# Editing a nanobody against a C_GCAxxG_C_C family protein

Target, a C_GCAxxG_C_C family protein from Myxococcota (possibly one domain): MAESSERALTPDEAAYVAAAREKAFVLYEGAKTPHRSCGIALAETFGVPTPAYQALRRGGITGKGSCGAIRAGEQVLGELLGDPSPTGGVTQGLRDAVSWYQQAWHARMFAGQDKPDVVCDSLVRPHGDFMGPARKAFCTNLAADVAALTAEALCRFATVRPEITRLELG

Starting nanobody, numbered sequentially along the chain: DVQLVESGGGVVQPGGSLRLSCVASGYAFWASTMGWYRQAPGKEREKVAHIGIMGGTEYADSAKGRFTISRDESKNTVYLQMNSLRPEDTAAYYCRAYDHLYRENYWGQGTLVTVSS

This is the structural model for those sequences.
Amino acid sequence: MAESSERALTPDEAAYVAAAREKAFVLYEGAKTPHRSCGIALAETFGVPTPAYQALRRGGITGKGSCGAIRAGEQVLGELLGDPSPTGGVTQGLRDAVSWYQQAWHARMFAGQDKPDVVCDSLVRPHGDFMGPARKAFCTNLAADVAALTAEALCRFATVRPEITRLELG
Amino acid sequence: DVQLVESGGGVVQPGGSLRLSCVASGYAFWASTMGWYRQAPGKEREKVAHIGIMGGTEYADSAKGRFTISRDESKNTVYLQMNSLRPEDTAAYYCRAYDHLYRENYWGQGTLVTVSS
């Protein structure tokens, strides 16, 4: 457990993480493919069904909920590492991955701030108009960085992880 | 090869300002926590500031309110804006990258800041 969470990644694992980051970036940015919202970009990056992620858009639709990308990372881990039976217990892989993901998210994305404010409106407010390019750039990188953390969690704690499939670009 | 190249040091009067830059190459910049450290003659190296992947910052008490760390992903560059400089800020300033994927620290060669009349 501690060994898995603290070891260096192999070059193949680092490439997997980079591929996930790039795919989520492209999906959210919407320059090369149609735009996907933050939670949907996370789900599609890892090949999980997207309809359940619709309500994560824009901080739970309202801006007043948590960042949809951050929440989507947890949902992706649940989809991929959880017991597929609705009556199954919490798998050890899911428990470990979520614990690691939350710790890594705090430490790496926010320099270890004790209580980072992850409400969507709070995160985007410093970046000007929600429809503006600065906010779009911020959320594009946030979605990409969350996908990277989710991918790293899969490398550290999953027995089998999904392929990061290529996007069909126009 | 990983390289961190600092620039922007120099001699400045008390109360002045300097902006340090650190250009990174040879690793995934987006996977690193970046920081600035300093070492004055006869003293141990100390943290000045860290900046996380998404821009969260942490400052040493001596830097709070006067120094600002920032990062530009498009240029693989981290900055330290130093305002209201004091003679006790005189030191060699080092850029640090902690690569979270390979769990390795990378250090730059340092840039000298001298605050004197």

All structures and binding effects here are computed predictions, not experimental measurements.

## Mutant 1

Problem: E58D shortens the binder's Glu58, a CDR2 residue that grazes target Ala111. Would binding be any different?

Solution: No, predicted binding is essentially unchanged, and the starting sequence remains the working design. Asp58 makes the same marginal contact.

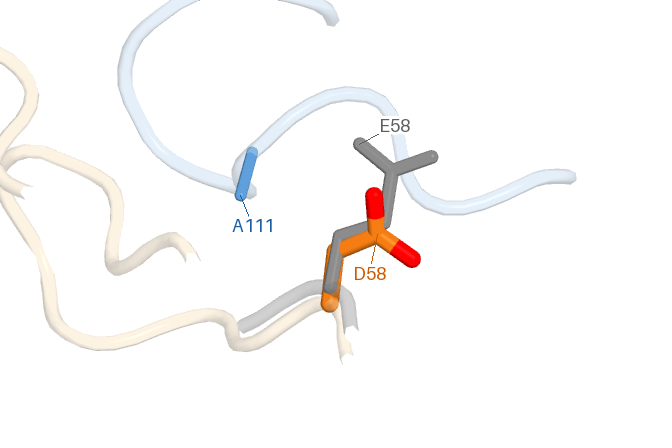
E58D beside target Ala111, with the old side chain gray, the new one orange and target residues blue. These views use one predicted model apiece and draw its polar contacts as dashes; the discussion ignores those that don't recur across predictions.

## Mutant 2

Problem: G56W+Y102V changes Gly56 in CDR2, which brushes target Met109, Phe110, Ala111 and Gln113, and Tyr102 in CDR3, which rests on target Ala14. Would this mutant bind better or worse?

Solution: Worse, the model predicts. Trp56 lies against target Phe110 and Gln113, while Val102 leaves Ala14 and only skims Ala8 and Leu9. Either edit could be responsible.

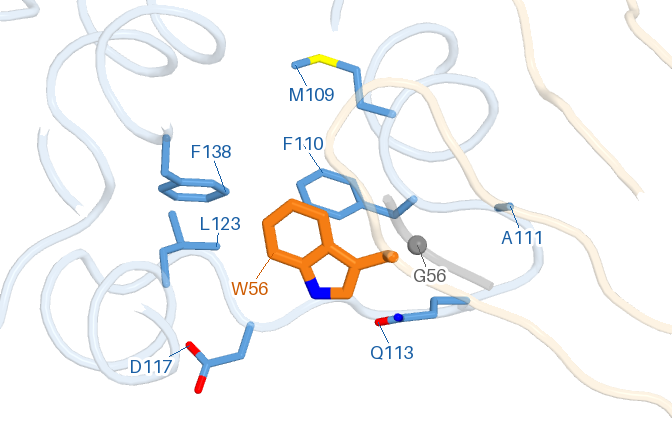
G56W near target Met109, Phe110, Ala111 and Gln113.

## Mutant 3

Problem: I53G+E58D revisits Glu58 and removes the side chain of Ile53, which contacts target Arg108 and Asp145 and shares a backbone hydrogen bond with Arg108. Would you regret ordering it?

Solution: No, predicted binding improves, and both edits enter the working design. Gly53 makes little contact, but neighbouring Met54 moves from target Phe138, Asn141 and Leu142 to Trp105, Arg108 and Leu149. Since E58D alone is neutral, glycine probably drives the gain by letting the loop reseat Met54.

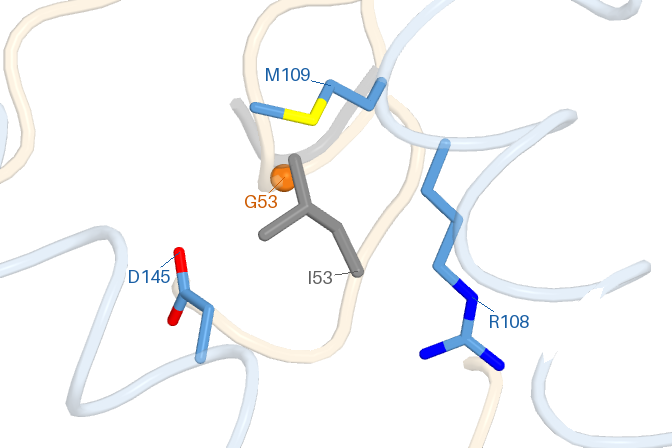
I53G near target Arg108, Met109 and Asp145.

## Mutant 4

Problem: T57S+R103E alters Thr57, which grazes target Ala111, and CDR3's Arg103, which lies along target Glu6, Arg7 and Ala8 and hydrogen-bonds to Glu6's backbone. Does affinity rise?

Solution: No, predicted affinity falls sharply. Glu103 puts a negative charge beside target Glu6, suggesting repulsion. Ser57 gains a hydrogen bond to target Gln113 and the binder's Met54 shifts again, so CDR2 may also contribute.

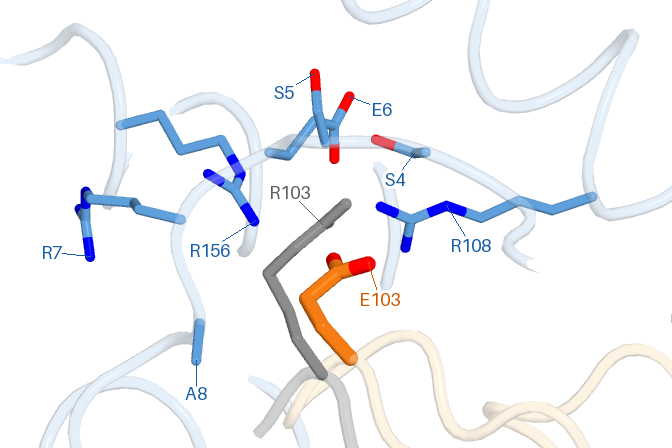
R103E near target Glu6, Arg7 and Ala8.

## Mutant 5

Problem: H100R+Y102L replaces the binder's His100, against target Arg108, and Tyr102, against target Ala14. Does this make a better binder?

Solution: No, a far worse one in the prediction, with no reliable placement on the target. A new arginine beside target Arg108 might be repelled, but the edits are not separated.

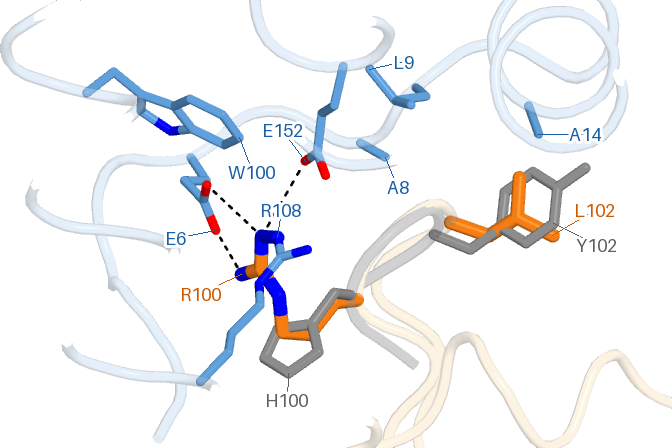
H100R+Y102L with target Leu9, Ala14 and Arg108.

## Mutant 6

Problem: W30Y+M54F+Y102L spans all three CDRs. Trp30 sits on target Val17, Ala18, Arg21 and Ala148; Met54 on target Trp105, Arg108, Met109, Asp145 and Leu149; and Tyr102 on target Ala14. Would binding change?

Solution: Yes, it is predicted to be much weaker. The binding geometry is too uncertain for contacts to show which edit does the harm.

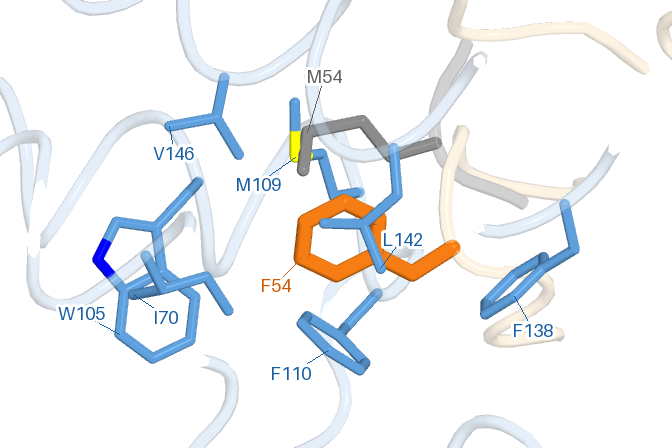
M54F among target Trp105, Met109, Phe110 and Leu142.

## Mutant 7

Problem: G53V adds a branched side chain at Gly53, which lightly touches target Arg108 and Asp145. Would it bind better or worse than the working design?

Solution: Worse, by prediction. Val53 recovers the original isoleucine's contacts, and Met54 returns to target Phe138, Asn141 and Leu142. Branching here apparently keeps the neighbouring side chain from its better seat, outweighing the added contacts.

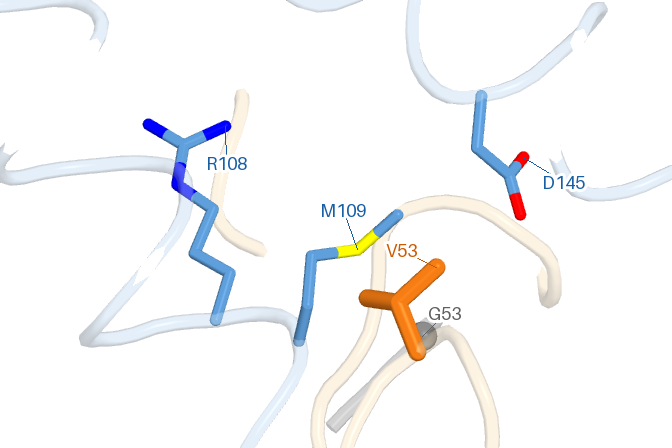
G53V near target Arg108, Met109 and Asp145.

## Mutant 8

Problem: M54W enlarges Met54, which nestles among target Trp105, Arg108, Met109, Asp145 and Leu149. Is this an order you would regret?

Solution: No, modelled binding improves, and Trp54 joins the working design. It contacts target Ile70, Trp105, Met109, Phe110, Leu142 and Val146, hydrogen-bonds to Asp145 and pairs backbones with Met109. The indole seems to suit this pocket between helices, offering a broad hydrophobic surface and a hydrogen-bond donor.

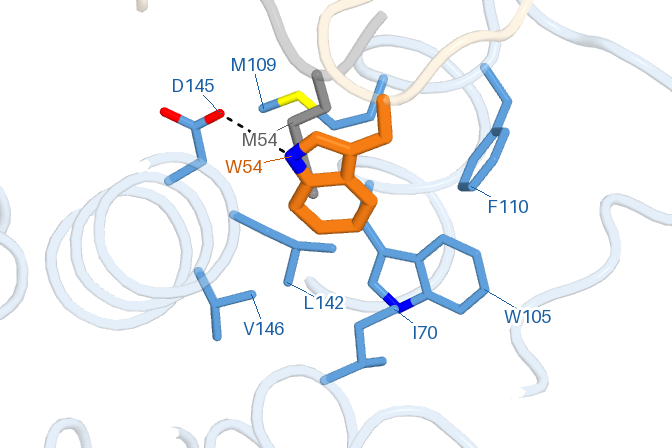
M54W among target Ile70, Trp105, Met109, Asp145 and Val146.

## Mutant 9

Problem: G52E+G53N+R103G replaces two glycines that skim target Arg108 and Met109, and removes the Arg103 side chain from target Glu6, Arg7 and Ala8. Is there an affinity gain?

Solution: No, computed affinity drops steeply, and no dependable complex emerges. Crowding in CDR2 and lost CDR3 contacts are both plausible causes.

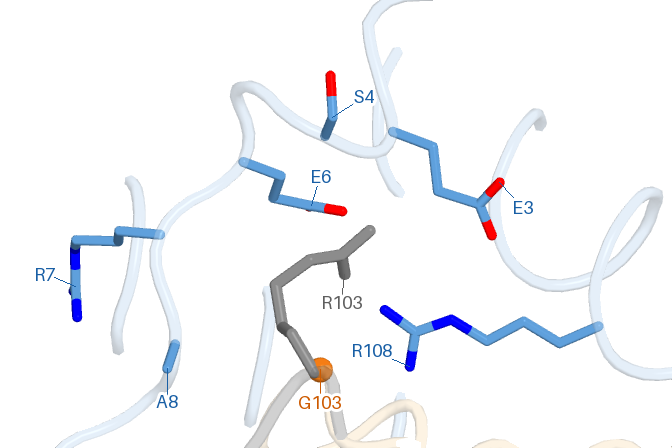
R103G laid onto the working design's pose, near target Glu6, Arg7 and Ala8.

## Mutant 10

Problem: R103W puts an aromatic ring in place of Arg103, which touches target Glu6, Arg7 and Ala8 but also lies near the target's positive Arg108 and Arg156. Does the binder improve?

Solution: No, it is predicted to be far worse and cannot be placed with confidence. This single edit suggests the site prefers a flexible, positive side chain despite the nearby arginines.

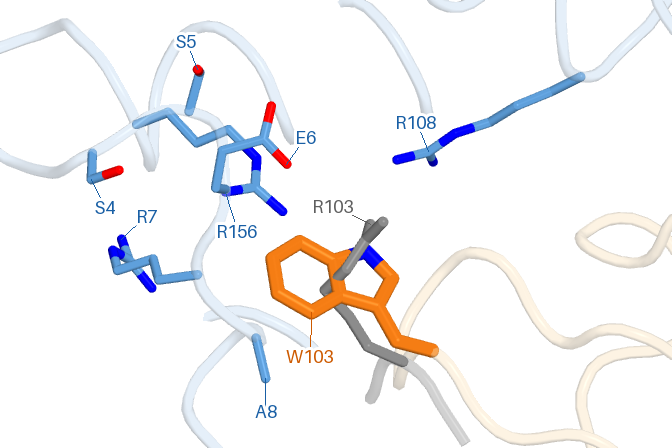
R103W near target Glu6, Arg108 and Arg156.

## Mutant 11

Problem: A28P changes Ala28, a CDR1 residue with no lasting target contact. Would the mutant bind any differently?

Solution: Yes, more weakly in the model. Pro28 also lacks a steady contact, while Gly53 gains a backbone hydrogen bond with target Arg108. The contacts do not explain the loss.

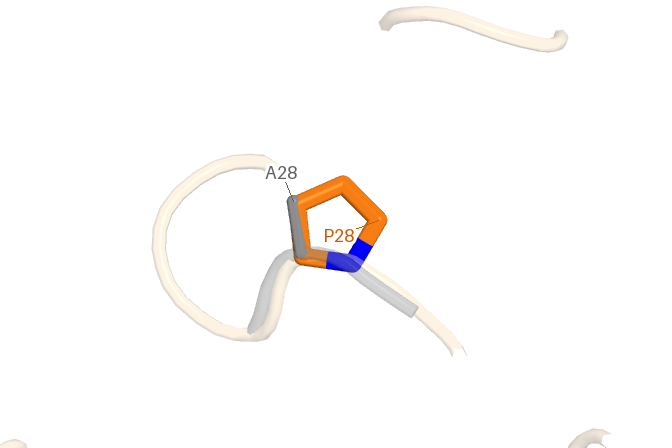
A28P, with no target residue close enough to draw.

## Mutant 12

Problem: H100M+R103L puts hydrophobic residues at His100, against target Arg108, and Arg103, along target Glu6, Arg7 and Ala8. Would binding be better or worse?

Solution: Much worse, as computed. Met100 still meets target Arg108, but Leu103 loses target Glu6 and its hydrogen bond. That is a likely cost, though H100M may add to it.

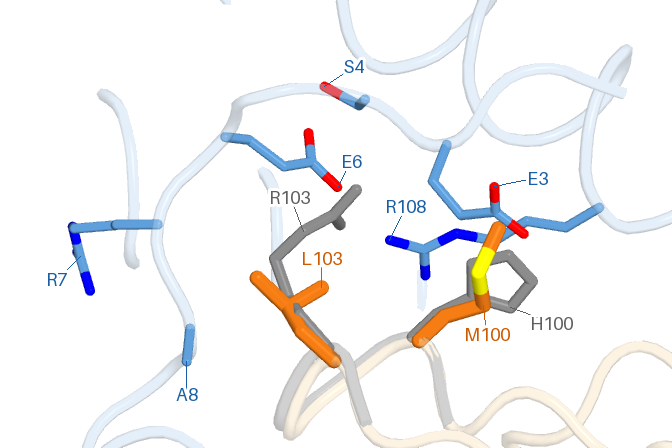
H100M+R103L near target Glu6, Arg7, Ala8 and Arg108.

## Mutant 13

Problem: G52S+Y98W+L101D changes Gly52, which brushes target Arg108, Met109 and Ala111; Tyr98, which has no stable contact; and Leu101, which rests against target Leu9 and shares a backbone hydrogen bond with it. Would you regret ordering it?

Solution: Probably, since predicted binding is far worse. No trustworthy pose results. Aspartate would be a poor partner for the target's hydrophobic Leu9, but no edit is isolated.

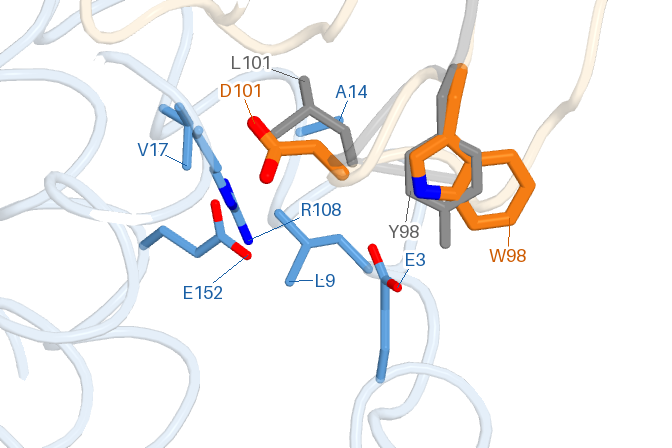
Y98W+L101D laid onto the working design's pose, with target Leu9, Ala14 and Val17.

## Mutant 14

Problem: W54V shrinks Trp54, which fills the target pocket as far as Ile70 and Val146 and hydrogen-bonds to Asp145. Does this edit gain affinity?

Solution: No, expected affinity falls. Val54 keeps the backbone bond to target Met109 but loses Ile70, Trp105, Asp145 and Val146. Valine is hydrophobic but apparently too short.

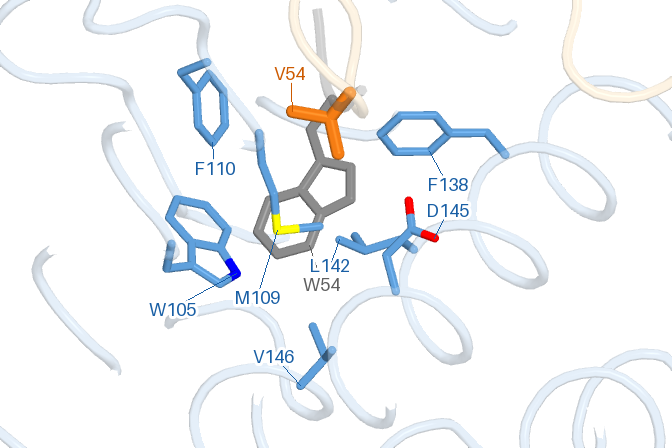
W54V among target Met109, Phe110, Phe138 and Leu142.

## Mutant 15

Problem: W54R puts a positive charge where Trp54 meets target Asp145 and the hydrophobic pocket. Does it make a better binder?

Solution: No, the model predicts a worse one. Arg54 forms a salt bridge with target Asp145 but misses Ile70, Trp105 and Val146. The charge pair seemingly cannot repay the lost hydrophobic packing.

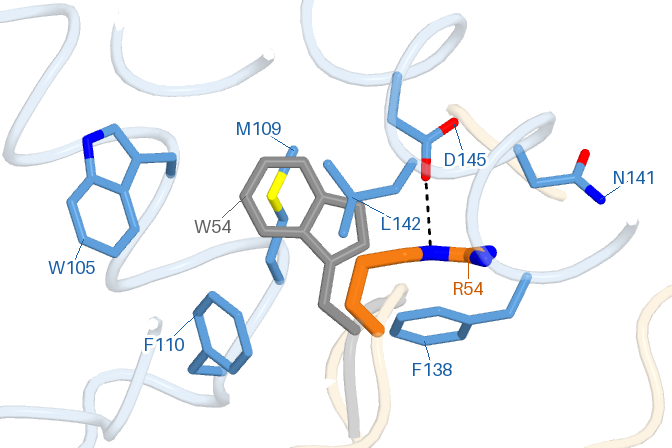
W54R among target Met109, Phe138, Asn141 and Asp145.

## Mutant 16

Problem: G52S+Y102N puts small polar residues at Gly52, close to target Arg108, Met109 and Ala111, and Tyr102, on target Ala14. Would binding differ?

Solution: Yes, modelled binding is far weaker, with no convincing arrangement of the pair. Every mutant replacing Gly52 fares badly, hinting at limited room, but each carries other edits.

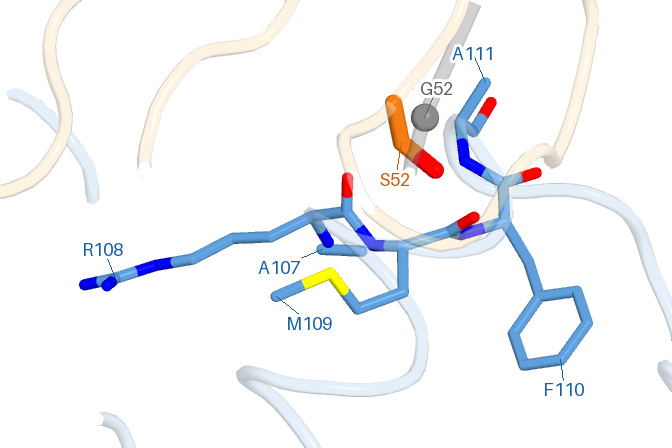
G52S laid onto the working design's pose, near target Arg108, Met109 and Ala111.

## Mutant 17

Problem: W30Y+W54Y replaces Trp30, on target Val17, Ala18, Arg21 and Ala148, and Trp54, in the pocket. Would this mutant bind better or worse?

Solution: Worse, in the prediction. The binder shifts: Tyr30 moves to target Phe138 and Asn141, and Leu101 trades target Leu9 for Val17. Tyr54 hydrogen-bonds to target Asp145 but misses Ile70, Trp105 and Val146. One or both tryptophans probably help hold the binder's orientation.

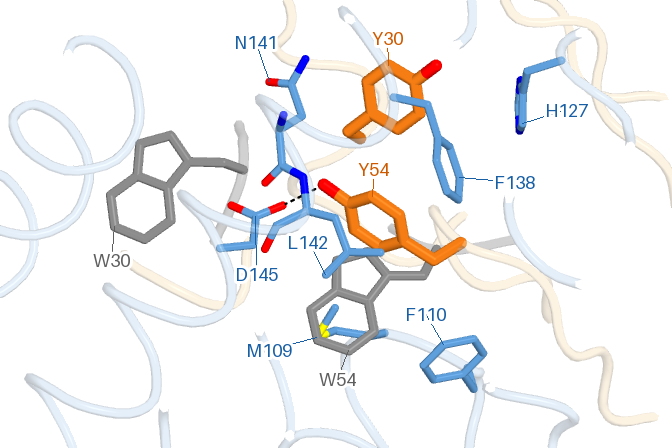
W30Y+W54Y near target Met109, Phe138, Asn141 and Asp145.

## Mutant 18

Problem: A28P+Y102L+R103K changes Ala28, which lacks steady contact; Tyr102, on target Ala14; and Arg103, hydrogen-bonded to the backbone of target Glu6. Would you regret this order?

Solution: No, predicted binding improves, and all three edits enter the working design. Lys103 forms a salt bridge with target Glu6, Leu102 only grazes target Ala8 and Leu9, and Pro28 has no steady partner. Elsewhere, Trp54 adds target Leu149, Leu101 adds target Val17, and Thr33 hydrogen-bonds to the backbone of target Arg108. The salt bridge is a plausible cause, especially as A28P alone is unfavourable, but the credit belongs to the combination.

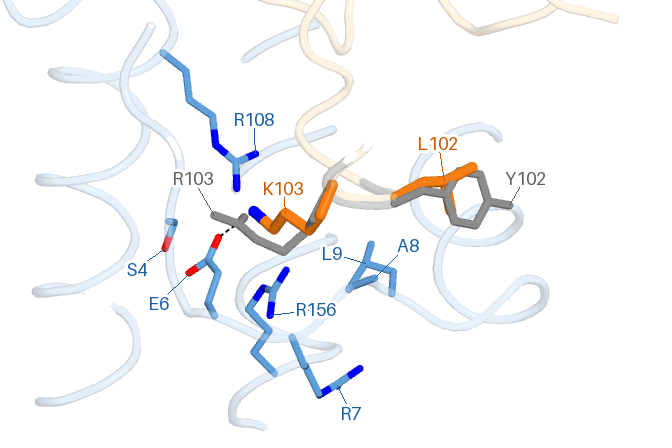
Y102L+R103K near target Glu6, Arg7, Ala8 and Leu9.

## What the target wants

The best design carries A28P+I53G+M54W+E58D+Y102L+R103K and is predicted to bind far better than the starting nanobody.

Final sequence: DVQLVESGGGVVQPGGSLRLSCVASGYPFWASTMGWYRQAPGKEREKVAHIGGWGGTDYADSAKGRFTISRDESKNTVYLQMNSLRPEDTAAYYCRAYDHLLKENYWGQGTLVTVSS

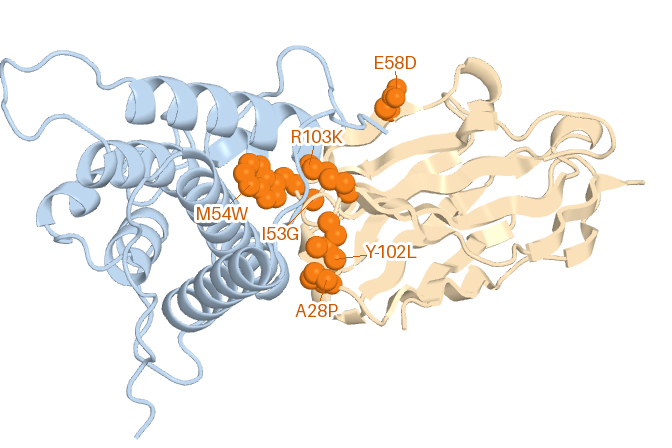
The final complex, with the target pale blue, the binder pale orange and side chains that differ from the start as orange spheres.

In CDR2, the predictions favor tryptophan at position 54, filling the target's hydrophobic pocket while hydrogen-bonding to Asp145. Valine and arginine both do less well there. Glycine is favored over branched residues at 53, apparently because it lets its neighbour settle.

In CDR3, they favor lysine or arginine at 103, beside target Glu6, and every mutant with an acidic or uncharged residue there fares far worse. Position 102 need not be aromatic, at least in the final combination.

The rest of the modelled interface rests largely on Trp30 against the target helix bearing Val17, Ala18 and Arg21, Leu101 against target Leu9, and His100 against target Arg108. The predictions favor keeping these and Gly52, though less certainly, because each is changed only alongside other edits. They also caution against trading pocket packing for polar contacts: a new salt bridge or hydrogen bond does not by itself improve predicted binding.